Client: The target is 5-carboxymethyl-2-hydroxymuconate isomerase from Thalassospira.

Target sequence: MPQLEIEYSAQLPIKDELSKLAVDLHYVIAREADADLDSFKTRITPLENVVIGDGDAKNAMVHLDIRLLSGRINAVKFATGEAALAALIDRLEWLVGDYQVQFTVEVHDLDRENYFKHITEGPRAS

Starting minibinder: SERERERRELIANAEATVPLFIRRVREEVEKGRARGEPPSMKRLRATYEAYSGFYLSLLRKLEAL

Consultant: All structures and outcomes here are computed, with no measured affinities behind them.

Client: The first round is A12E+T47V+K61Q. Binder T47 hydrogen-bonds to and rests against target E82, while A12 and K61 have no regular partner. What happens?

Consultant: The predicted effect is positive, and this becomes the reference. E12 now leans on target I73, V47 only grazes target E82, and Q61 stays unengaged. The hydrogen bond appears dispensable, though no single substitution can be credited.

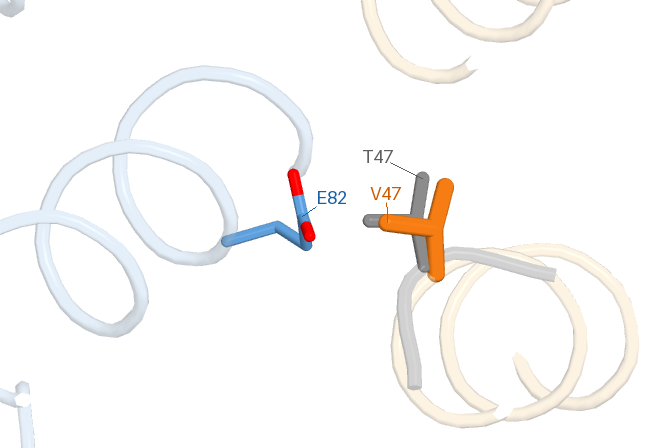
Binder T47V beside target E82, with the old side chain gray, the new one orange and the target blue. Each close-up shows one of several predicted models, with close polar atoms joined by dashes; the text goes by what most predictions agree on, which may be fewer bonds.

Client: Next is E12P+E28Q, both in the binder's first helix. E12 touches target I73, and E28 lies near the similarly charged target D90.

Consultant: That scores far below the reference, with no reliable binding arrangement. Proline may disrupt the helix and outweigh any relief of repulsion, but the two effects cannot be separated.

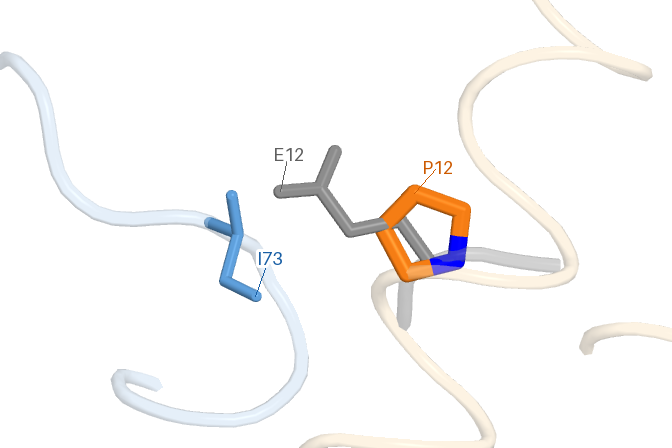
Binder E12P near target I73.

Client: What about R43M? In the binder's second helix, R43 sits against target I89 and forms salt bridges with D90 and E93.

Consultant: It ranks worse. Methionine touches target A86 and I89, but both bridges disappear, and binder L20 loses contact with target A75. Nonpolar contact seems a poor exchange for positive charge beside these acids.

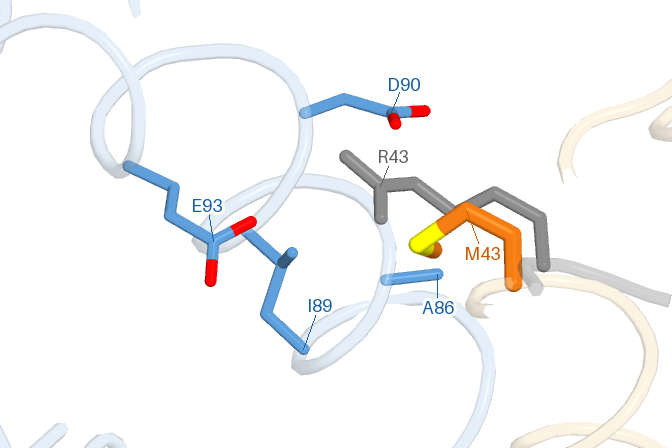
Binder R43M with target A86, I89, D90 and E93.

Client: And L20R+R23E+K31V+K42S? Binder L20 lies on target A75 and A79. Binder R23 pairs with target E32, close to the target's positive R31, while binder K31 and K42 pair with target D90 and E93, respectively.

Consultant: The set is predicted to be severely damaging, and no complex is modelled with confidence. It puts charge on a nonpolar patch and removes three salt-bridge partners, any of which could matter.

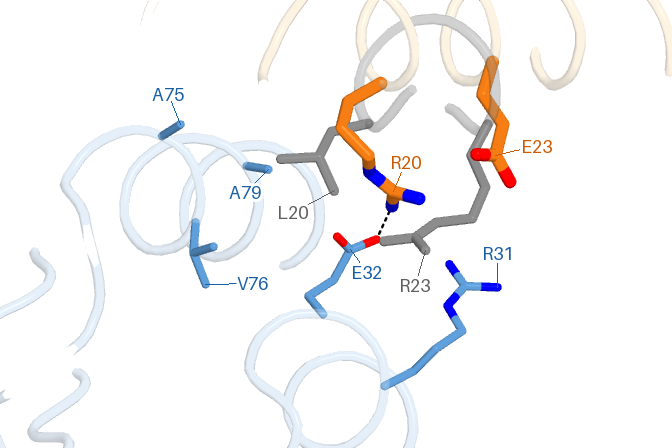
Binder L20R+R23E with target R31, E32, A75, V76 and A79.

Client: How does V47E fare, given that binder V47 only brushes target E82?

Consultant: It scores below the reference. Binder A50 gains contact with target E82, but E47 brings a negative charge beside that same acid, and binder R43 loses its bridge to target E93. Repulsion is the likely cost.

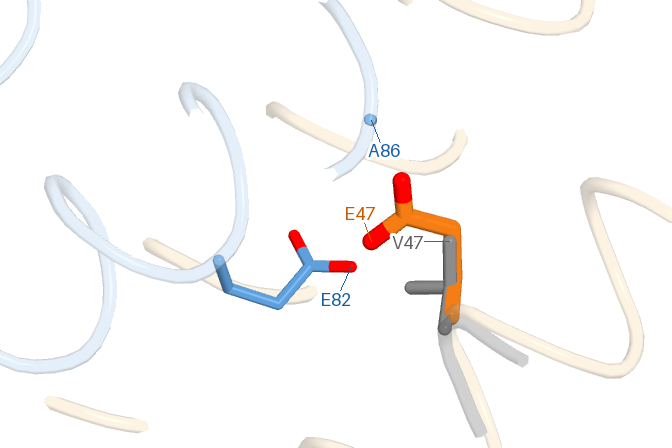
Binder V47E with target E82 and A86.

Client: Consider L20E+E27L+E28Q+Y51V. Binder L20 covers target A75 and A79, and binder Y51 covers target F78, A79 and E82. Binder E27 bridges to target R31 near the acidic E32, and binder E28 neighbors target D90.

Consultant: The predicted effect is strongly negative, leaving the binder's placement uncertain. Charging L20 and shrinking Y51 could both undermine the nonpolar center of the interface, though neither is isolated.

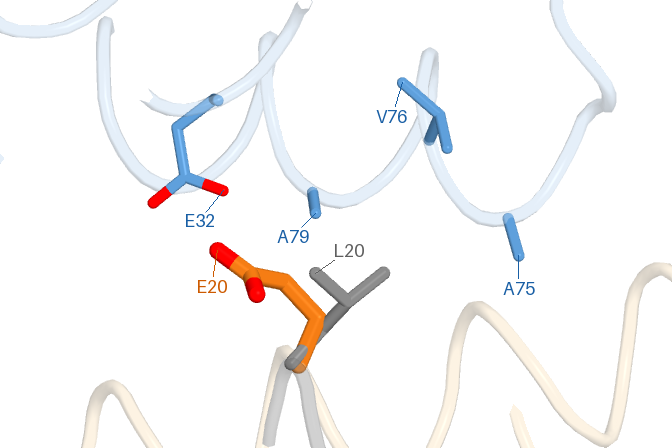
Binder L20E, overlaid on the reference pose, with target E32, A75, V76 and A79.

Client: What of T17R+Y51M? Binder T17 skims target A75, and binder Y51 spans target F78, A79 and E82.

Consultant: The pair ranks far worse and yields no dependable complex. Methionine may be a poor replacement for the flat ring, or arginine may crowd the surface around target A75.

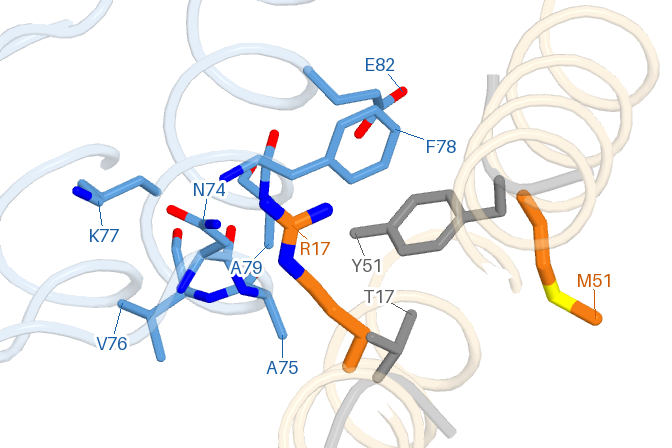
Binder T17R+Y51M, overlaid on the reference pose, with the target stretch N74 to A79 and E82.

Client: Then R24M. Binder R24 both lies against target E82 and forms a salt bridge with it.

Consultant: This one substitution is predicted to be highly damaging, with no convincing docked structure. Methionine keeps a long side chain but lacks arginine's charged, hydrogen-bonding tip, which suggests the pairing with target E82 is an anchor.

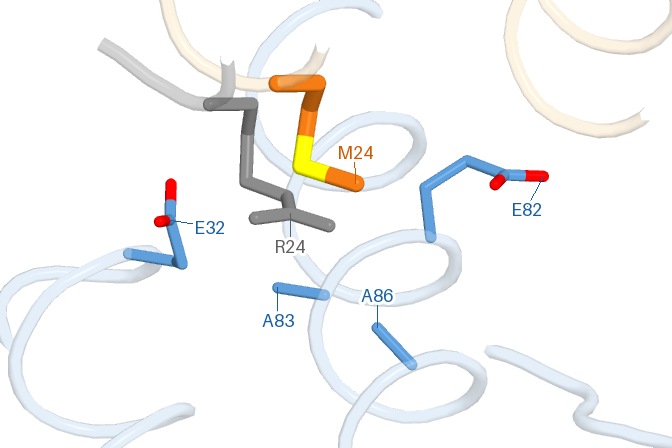
Binder R24M with target E32, E82, A83 and A86.

Client: What does T17L+K42R+A50Y+Y51W do? Binder T17 grazes target A75, and binder K42 pairs with target E93. Binder A50 brushes target F78 and E82, where binder Y51 also sits, reaching target A79.

Consultant: It scores far below the reference, and the binding mode is unresolved. Three larger side chains around the same target helix may overfill the interface, but the culprit is unknown.

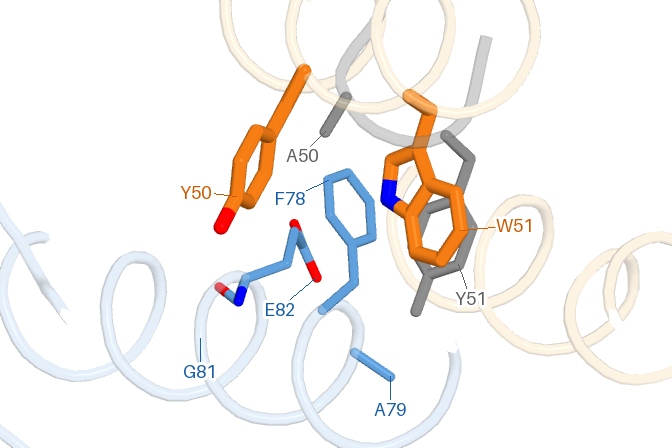
Binder A50Y+Y51W with target F78, A79, G81 and E82.

Client: And A16G+R24K? Binder A16 lightly touches target I73 and A75, while binder R24 bridges to target E82.

Consultant: The predicted effect is sharply negative, without a trustworthy complex. Lysine keeps the charge but may lack arginine's reach and hydrogen-bond geometry, which would fit the R24M result. Glycine could also loosen the helix.

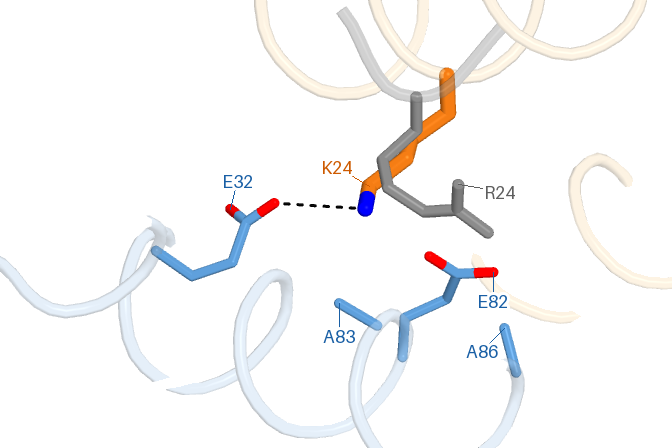
Binder R24K with target E32, E82, A83 and A86.

Client: Now R45A, in the binder's second helix, where R45 has no lasting contact with the target.

Consultant: It is predicted to be advantageous and joins the reference. A45 makes no contact either, so the interface does not explain the gain. Alanine's preference for helices might contribute.

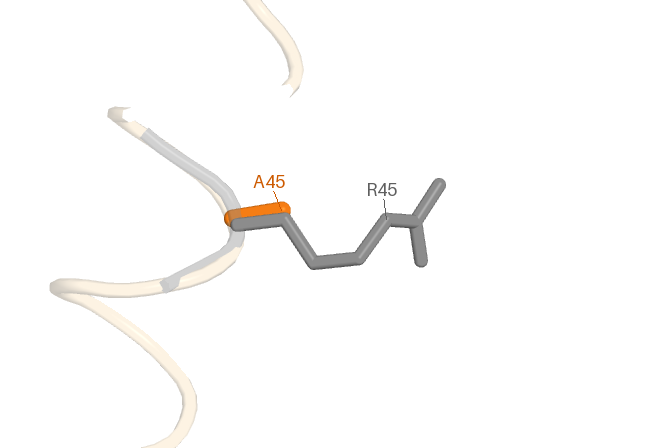
Binder R45A, with no target residue near enough to draw.

Client: How about N13E+V47I+F54Y+L65V? Binder N13 nestles against target I73, N74 and A75, hydrogen-bonding to the backbone of the latter two. Binder F54 touches target N74, A75 and F78, binder V47 grazes target E82, and binder L65 is free.

Consultant: This ranks worse. E13 keeps both backbone bonds but no longer packs against target A75. Y54 hydrogen-bonds to that residue's backbone while leaving target N74, and I47 and V65 change little. Binder R43 gains target A86 and binder E28 no longer sits near target D90, but binder E12 loses target I73. A looser fit around target I73 to A75 may be responsible.

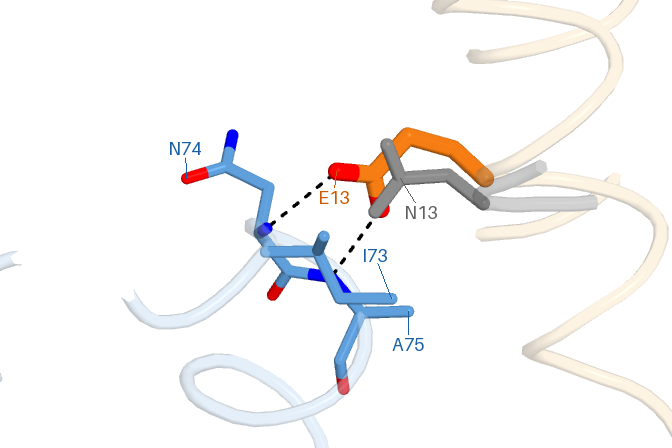
Binder N13E with target I73, N74 and A75.

Client: What about K42R alone? In the current reference, binder K42 only just reaches target E93.

Consultant: It is predicted to be tolerated, scoring about level, and is not kept. Arginine forms a salt bridge with target E93, but an exposed pairing at the rim probably adds little.

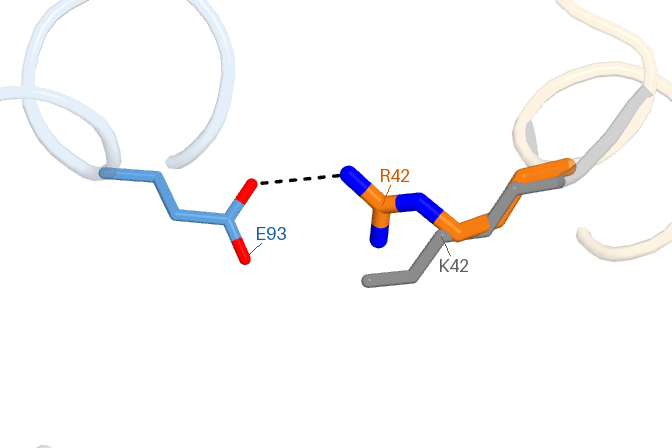
Binder K42R beside target E93.

Client: Next, R26G+E27Q. Binder R26 has no steady partner, and binder E27 bridges to target R31 while sitting near the negative E32.

Consultant: The pair scores above the reference and replaces it. Q27 rests on target R31 and hydrogen-bonds to target E32, binder R43 gains target A86, and G26 touches nothing. A neutral side chain may suit this mixed-charge spot by avoiding repulsion, although R26G could contribute.

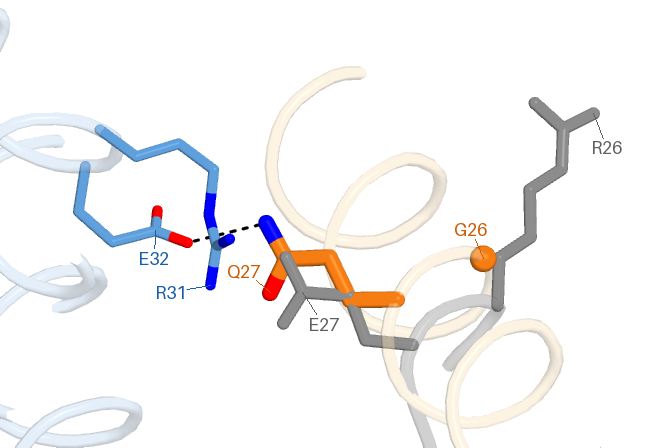
Binder R26G+E27Q with target R31 and E32.

Client: And R8A+I11R+Q27F+K42R? Binder Q27 contacts target R31 and E32, while binder R8, I11 and K42 now lack consistent contacts.

Consultant: The predicted effect is positive, so all four carry forward. F27 lies against target R31, giving up the hydrogen bond to E32, whose backbone now bonds to binder R23. R42 grazes target E93, A8 and R11 stay free, and binder F54 loses target N74. An aromatic ring can pair well with arginine, but the gain belongs to the set.

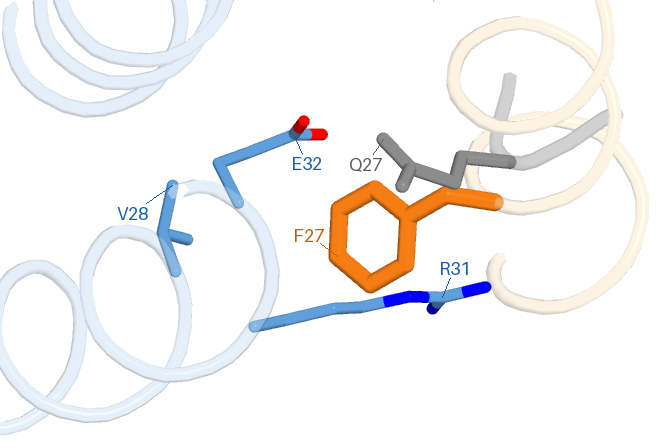
Binder Q27F with target V28, R31 and E32.

Client: What happens with N13F? Binder N13 fits against target I73, N74 and A75 and hydrogen-bonds to the backbone of N74 and A75.

Consultant: It ranks far worse, and no credible complex emerges. Phenylalanine's side chain cannot make those bonds and may be too bulky. Glutamate kept the bonds and a modelled complex, which supports a need for a polar group here.

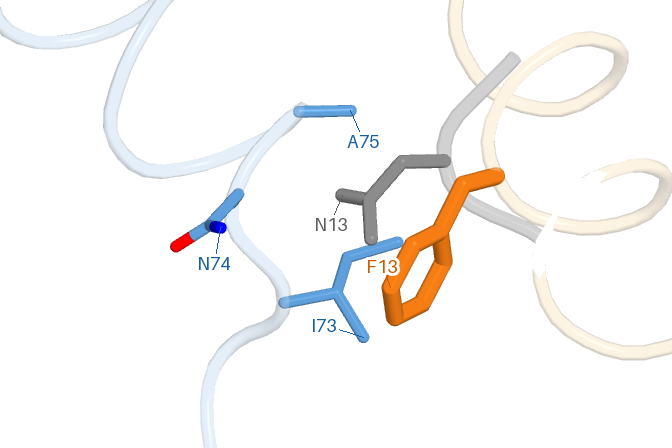
Binder N13F with target I73, N74 and A75.

Client: Which design is best overall?

Consultant: The one carrying R8A+I11R+A12E+R26G+E27F+K42R+R45A+T47V+K61Q. It ranks far better than the start, and its interface is predicted with confidence.

Final sequence: SERERERAELRENAEATVPLFIRRVGFEVEKGRARGEPPSMRRLAAVYEAYSGFYLSLLRQLEAL

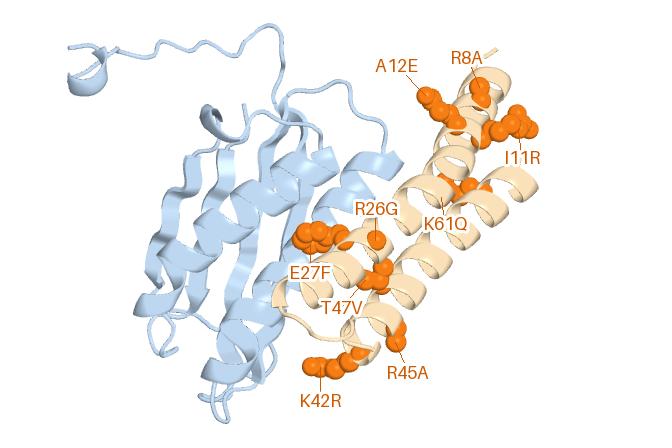
The final complex, with the target pale blue, the binder pale orange and side chains changed from the start as orange spheres.

Client: So what does this target want from a binder?

Consultant: The predictions favor a small polar side chain, asparagine, at binder position 13 to bond with the backbone of target N74 and A75, and arginine at 24 to pair with target E82. Binder L20, Y51 and F54 cover the largely nonpolar face formed by target A75, V76, F78 and A79, although they were only changed in combinations.

Around that center, they favor positive charge at binder 43 facing target D90, with binder K31 and R23 retained opposite target D90 and E32. Neutral side chains appear to suit binder 27, where phenylalanine meets target R31, and binder 47, beside target E82.

The clearest things to avoid are a bulky ring at binder 13, methionine at 24 or 43, and an acid at 47. Combined substitutions also caution against charge at 20, resizing Y51, crowding at 17 and 50, and proline in the first helix.